# Fitting a minibinder to a minor capsid protein

The starting design is a helical minibinder of 78 residues, set against a minor capsid protein from Methylobacteriaceae, possibly a single domain of it.

Target: MRLDLLADFLELRGIGTPGIDIFEDQMPADCRTGVLLKLPLQGIDIDHELPGYFRGKVQAIVRAQKAEDGDRLAKRVMDALTLYRHGLVDKEGREVLFINHMRPKTLPIIYPRSEGNGKEWSINMDASYVLR

Starting design: SRKRIRRKLRRLFFYLDDYFYFDGDEPKNKVINFLKDLEKKYDFEKDKEKAKKLLKKMLKSQGVDDKQIEYILSYLFN

A model of the two together, with the target as the first chain:
């Protein structure tokens, strides 16, 4: 999975800006409002029959100070990442990621931050995709 | 040879489940059954170009886009 392409896609959808309030793998502890994209830990299975074909999980974590702001942002992120037969392009305009489907397992899950103020919404997506 | 092709088809059927996930069973089953019949009728090594042409036509008829058709053809026929 190319989290950088998903971050760029969220920017195109008006959700935020990569490096400012959309992050990959790790979010700054002092960030009050933002979106984190990450992959759950996976075992590496290099014995793939189909080249570049994967089934995996993608997680988005929304951080916000107020519940209504977080609920709204989490819904926007979940809706934007709900994709069916969608190609994502690199800087040269080449389709390097094709998503067969990506969809939420559940509605966003809310929990308090372990450190600092505010709350986080976990958006857990199942994805099937081809990397080129 | 036929043993290798049948293994490739089983893996491709898994991909087709994902590709057609939201289309119901009809387009998926049409492609799967076509592939099974095609493998019975043709040798994918000796009749490569004919089998590719027929499969391409079937995939187009079920709404598969050109890039994913090329992906499937490359996988089955090298």
């Amino acid at each position: 999975m190319r989290l950088d392409l998903l971050a760029d896609f969220l920017e195109l959808r008006g959700i935020g800006t990569p490096g400012i309030d959309i992050f990959e793998d790790q979010m700054p502890a002092d960030c009050r409002t933002g979106v984190l994209l990450k992959l759950p830990l996976q075992g590496i299975d290099i014995d793939h029959e189909l080249p570049g074909y994967f089934r995996g999980k993608v997680q988005a974590i929304v951080r916000a100070q107020k519940a209504e702001d977080g609920d709204r942002l989490a819904k926007r992120v979940m809706d934007a990442l709900t994709l069916y037969r969608h190609g994502l392009v690199d800087k040269e305009g080449r389709e390097v990621l094709f998503i067969n489907h990506m969809r939420p397992k559940t509605l966003p899950i809310i929990y308090p931050r372990s450190e600092g103020n505010g709350k986080e919404w976990s958006i857990n997506m199942d994805a099937s995709y081809v990397l080129r | 040879s036929r043993k290798r092709i049948r293994r490739k088809l089983r893996r491709l059927f898994f991909y087709l489940d994902d590709y057609f996930y939201f289309d119901g069973d009809e387009p998926k089953n049409k492609v799967i059954n076509f592939l099974k019949d095609l493998e019975k009728k043709y040798d994918f090594e000796k009749d490569k170009e004919k089998a590719k042409k027929l499969l391409k036509k079937m995939l187009k008829s079920q709404g598969v886009d050109d890039k994913q058709i090329e992906y499937i053809l490359s996988y089955l026929f090298n």

Binder helix 1 lies across the target's strands around Y53 and R55. The following loop meets target Y84, R85, H101 and R103, while helix 4 reaches from target P51 to R132. All structures and outcomes here come from computer models, not measurements.

## Helix 1 on the strands

Round 1. Is complex formation favoured or disfavoured by F14L?

Result: Strongly disfavoured, the prediction says. Binder F14 rests against target Y53 and R55, and with leucine no reliable pose emerges. A flat ring may suit those side chains better.

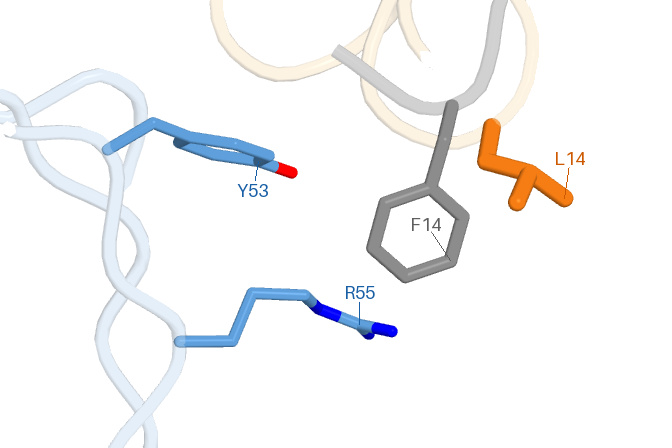
F14L laid onto the earlier pose near target Y53 and R55, with the old side chain gray, the new one orange and target residues blue. Here and below, any dashes link polar atoms that lie close in one sampled model; some don't hold up in repeat predictions, and the text doesn't count them.

Round 2. Is combining Y15F, D18N and F20D an upgrade?

Result: No, a large predicted downgrade, with no dependable pose. The substitutions remove Y15's hydroxyl, near target N100, and D18's charge, paired with target R55. F20 only grazes the target. Blame cannot be divided.

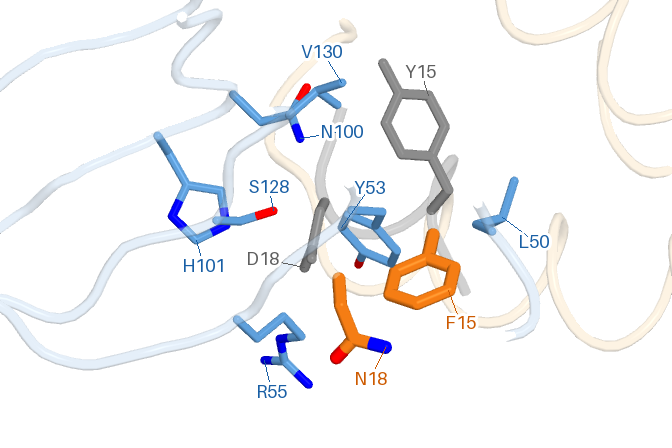
Y15F and D18N laid onto the earlier pose near target Y53, R55 and N100.

## Helix 4 and the loop

Round 3. Does Q68S help or hurt?

Result: It hurts predicted binding badly. Binder Q68 touches target F98 and hydrogen-bonds to R132. Serine has less reach, and this variant finds no convincing placement.

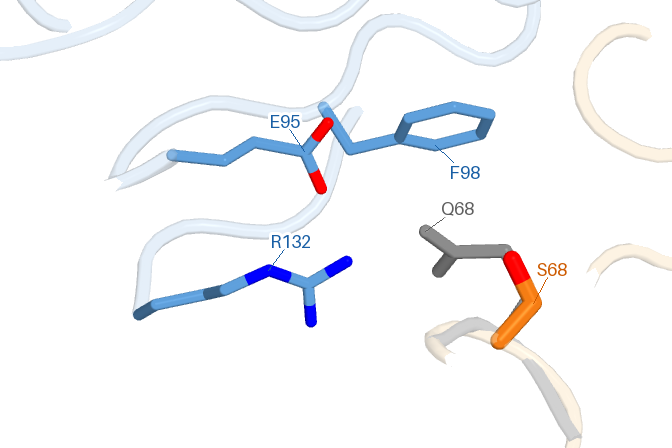
Q68S laid onto the earlier pose near target F98 and R132.

Round 4. Do F22E, D23E and Y75F compromise binding relative to the best design so far?

Result: No, they are a predicted improvement, and all carry forward. Binder E22 trades the ring's contacts with target H101 and R103 for an R103 salt bridge and a backbone hydrogen bond to Y84. E23 keeps the bridge to target R85, and F75 still covers target E49, L50 and P51. The new charge pair may help, but is not tested alone.

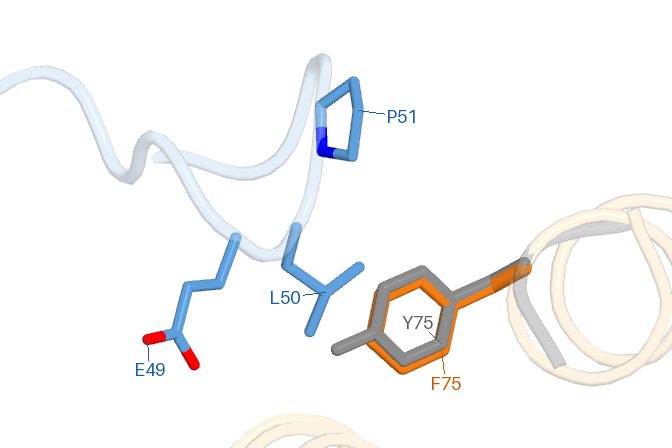
Y75F beside target E49, L50 and P51.

Round 5. How does Q68S change binding in this new background?

Result: It boosts predicted binding and is kept. Serine only brushes target F98 and R132, while binder D65 and K67, respectively, now touch them. These contacts do not clearly explain the reversal from round 3, but a substitution's effect evidently depends on its background.

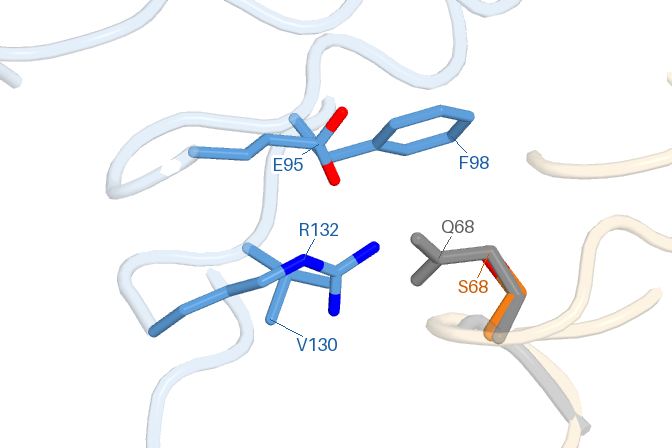
Q68S beside target F98 and R132.

Round 6. How does binding shift, if at all, with E22N and Y71D?

Result: It shifts sharply upward in the model, and both are kept. Binder D71 gives up tyrosine's contacts with target P51 and V130 for a salt bridge to R132. N22 loses the bridge to target R103 but holds Y84, to which binder E23 now hydrogen-bonds. Pairing an acid with R132 plausibly contributes.

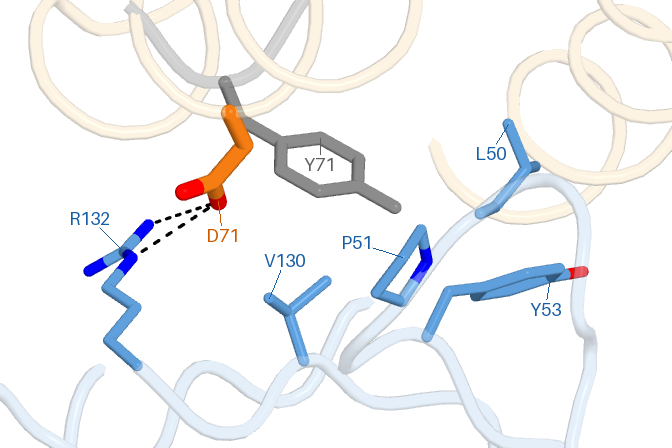
Y71D among target P51, V130 and R132.

## The middle of the interface

Round 7. Is complex formation favoured or disfavoured by Y19D with D71L?

Result: Heavily disfavoured in the prediction, leaving no trustworthy pose. The binder loses both the ring lying against target R85 and F98 and the acid paired with target R132. Either could matter.

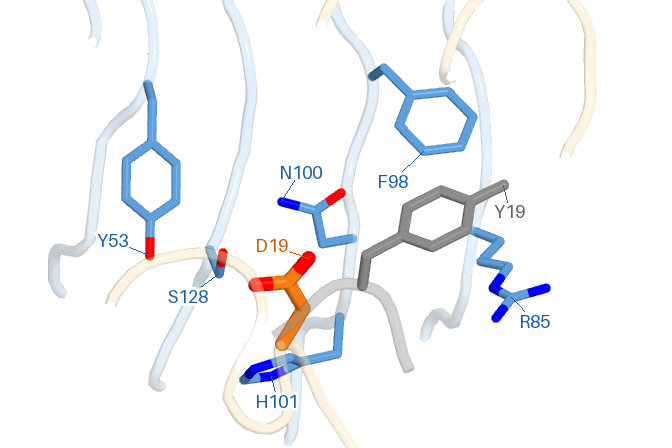
Y19D laid onto the earlier pose near target R85 and F98.

Round 8. Is D18P an upgrade?

Result: No, a steep predicted downgrade, without a credible pose. Binder D18 hydrogen-bonds to target Y53, H101 and S128 and pairs with R55. Proline cannot replace that network and may also distort the helix.

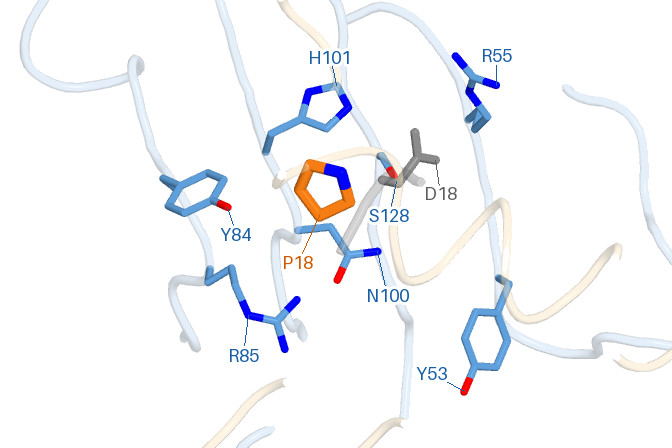
D18P among target Y53, R55, H101 and S128.

Round 9. Do Y15F and D71E help or hurt?

Result: They hurt modelled binding. Binder F15 keeps target Y53, E71 keeps the R132 bridge, and both add contact with V130. However, binder K67 now sits near the like charge of target R132. That repulsion or the missing hydroxyl might be the cost.

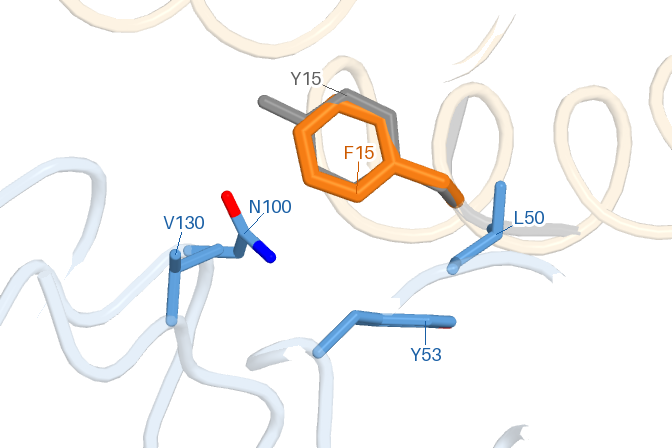
Y15F beside target Y53 and V130.

Round 10. Does S68W compromise binding relative to the best design so far?

Result: Yes, severely, by prediction, and no firm pose is found. Binder S68 sits lightly beside target F98 and R132, where tryptophan may be too bulky.

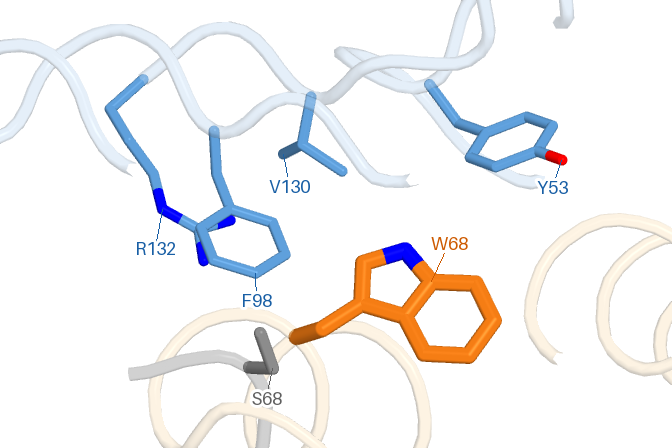
S68W near target F98 and R132.

Round 11. How do R11M and D18I change binding?

Result: They greatly erode predicted binding, and placement becomes uncertain. Binder R11 pairs with target D47 and lies along E49 and L50. Nonpolar replacements can make neither its salt bridge nor D18's polar bonds.

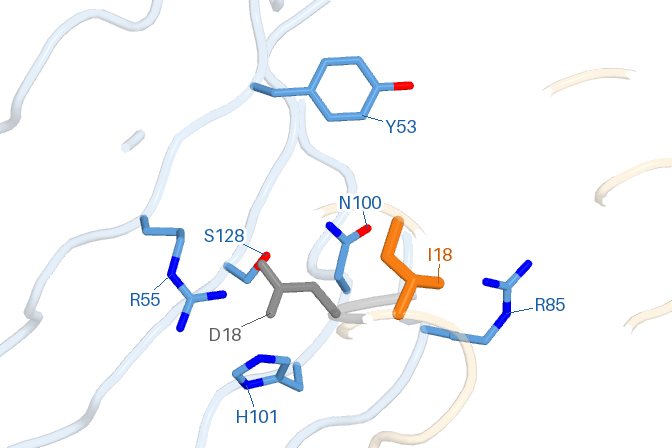
D18I among target Y53, R55, H101 and S128.

## Around the edges

Round 12. How does binding shift with R2K, N22E and L54K?

Result: Predicted binding hardly shifts, so none is kept. Binder positions 2 and 54 make no lasting target contact. E22 restores the bridge to target R103 without evident benefit, suggesting that round 6 owes more to Y71D.

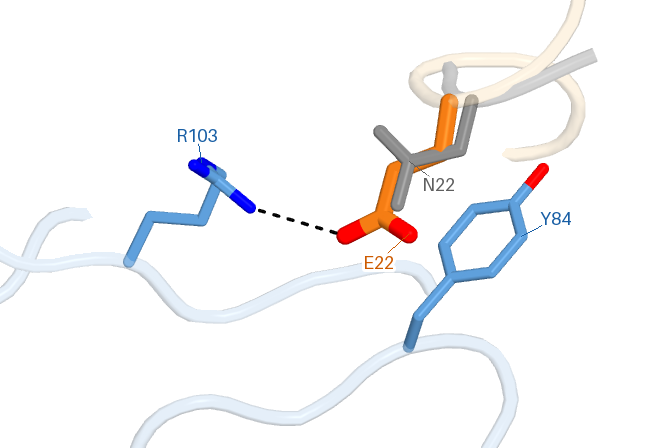
N22E beside target Y84 and R103.

Round 13. Is complex formation favoured or disfavoured by K8I?

Result: Neither; it is predicted to be about the same, and K8 stays. Both side chains merely skim target E49 and L50, which probably explains the tolerance.

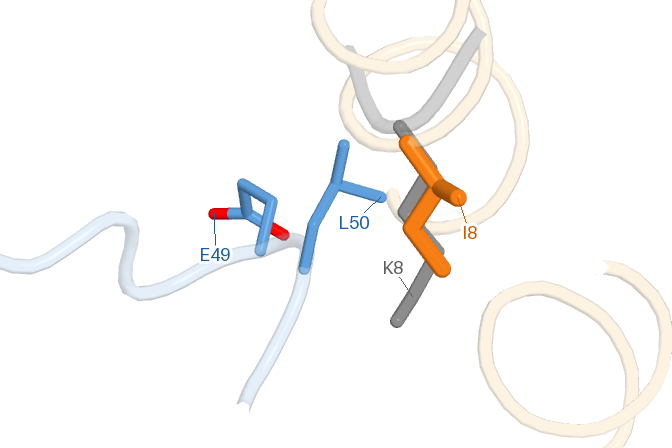
K8I near target E49 and L50.

Round 14. Is K67F an upgrade?

Result: No, a major computed downgrade. Binder K67 touches target E95, and phenylalanine adds F98, V130 and R132, so more contact does not account for the outcome. Losing a positive charge near that glutamate may matter.

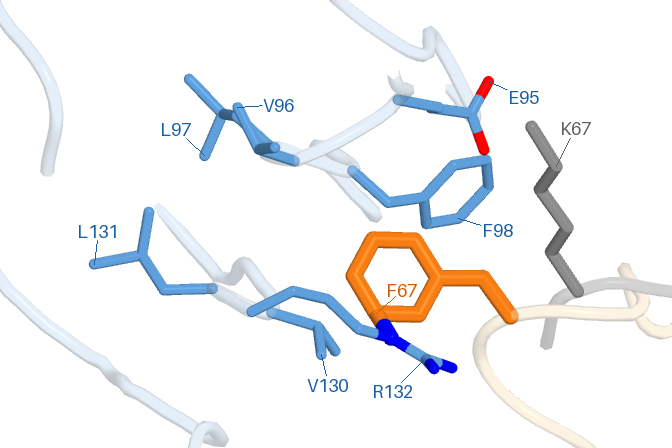
K67F among target E95, F98, V130 and R132.

Round 15. Do V64I, K67D and D71R help or hurt?

Result: They hurt considerably in the model. Binder D67 puts an acid near target E95, and R71 bridges to E95 in place of aspartate's bridge to R132. Position 64 has no stable contact. The reversed charges probably fit this patch poorly.

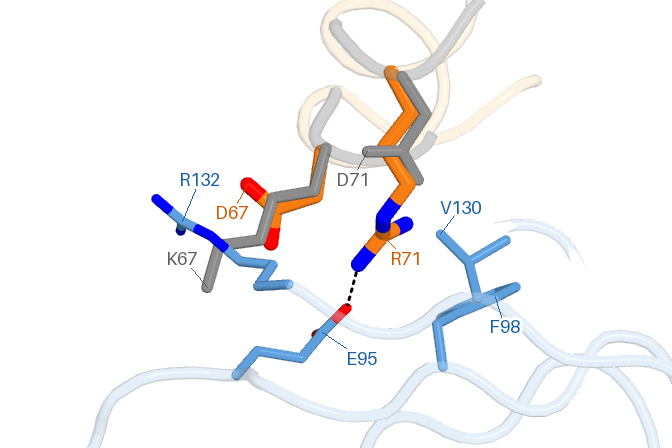
K67D and D71R near target E95 and R132.

## Across both helices and the loop

Round 16. Do Y15Q, S68D and F75Y compromise binding relative to the best design so far?

Result: Yes, predicted binding falls steeply, with no settled pose. The binder loses a ring against target Y53, gains an acid near F98 and regains a hydroxyl near L50 and P51. Their effects cannot be separated.

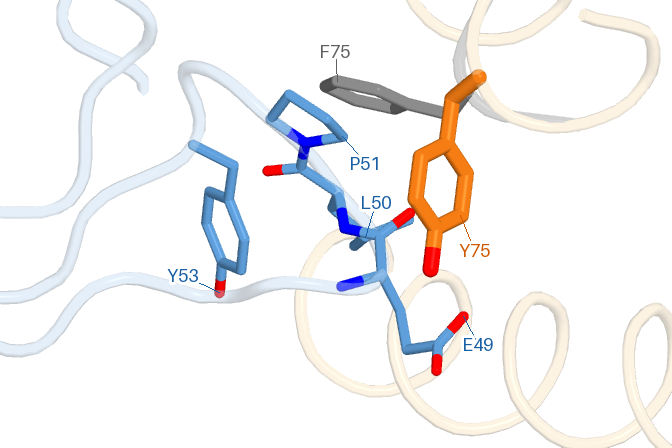
F75Y laid onto the earlier pose near target L50 and P51.

Round 17. How do R11L, D18E and Y19W change binding?

Result: They erode modelled binding drastically, and the pose is unresolved. Leucine cannot pair with target D47. Glutamate and tryptophan keep their predecessors' character but may be too large for the sites by target R55 and F98.

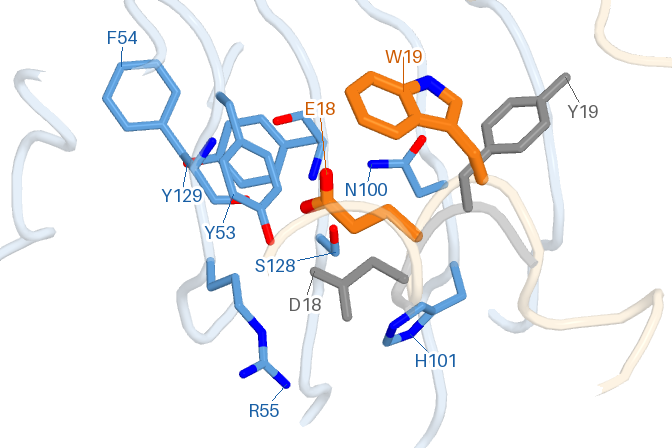
D18E and Y19W laid onto the earlier pose near target Y53, R55 and H101.

Round 18. How does binding shift with Y21H?

Result: It shifts downward in the prediction. Histidine keeps the contacts with target H101 and R103 and adds a hydrogen bond to R103, but binder N22 and E23 lose contacts with target Y84. The larger ring may position the loop better.

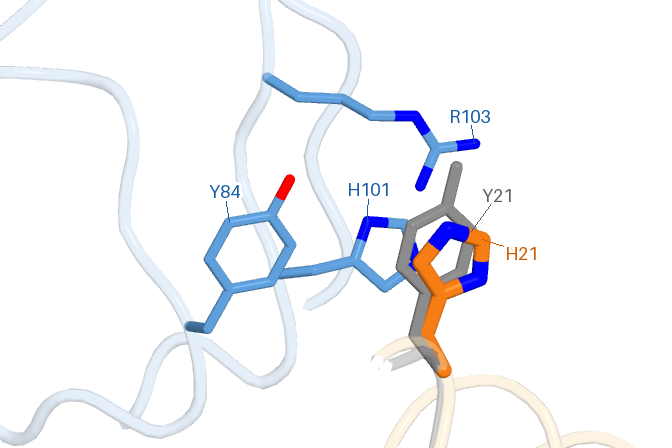
Y21H beside target Y84, H101 and R103.

## What the target wants

The best design overall comes from round 6 and carries F22N, D23E, Q68S, Y71D and Y75F. Its interface is confidently modelled, and its predicted binding is far better than the start's.

Final design: SRKRIRRKLRRLFFYLDDYFYNEGDEPKNKVINFLKDLEKKYDFEKDKEKAKKLLKKMLKSQGVDDKSIEDILSFLFN

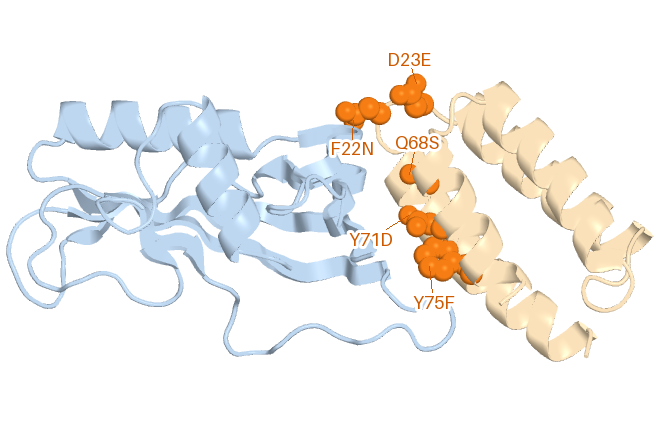
The final complex, with the target pale blue, the binder pale orange and side chains that differ from the start as orange spheres.

On helix 1, the predictions favor aspartate at 18, within the polar site formed by target Y53, R55, H101 and S128, and phenylalanine at 14, although F14 is not a steady contact in the final model. They also support keeping R11 by target D47, Y15 against Y53, and Y19 against R85 and F98, though these three change only in combinations.

In the binder's loop, they favor tyrosine at 21 against target H101 and R103, asparagine or glutamate at 22 by Y84, and an acid at 23 for R85. On helix 4, they favor lysine at 67 near target E95, a small serine at 68 once round 4's substitutions are present, aspartate at 71 for R132, and phenylalanine at 75 over L50 and P51.

They argue against replacing D18, adding bulky rings at 67 or 68, and reversing the charges that face target E95 and R132. Extra contacts alone do not promise better predicted binding.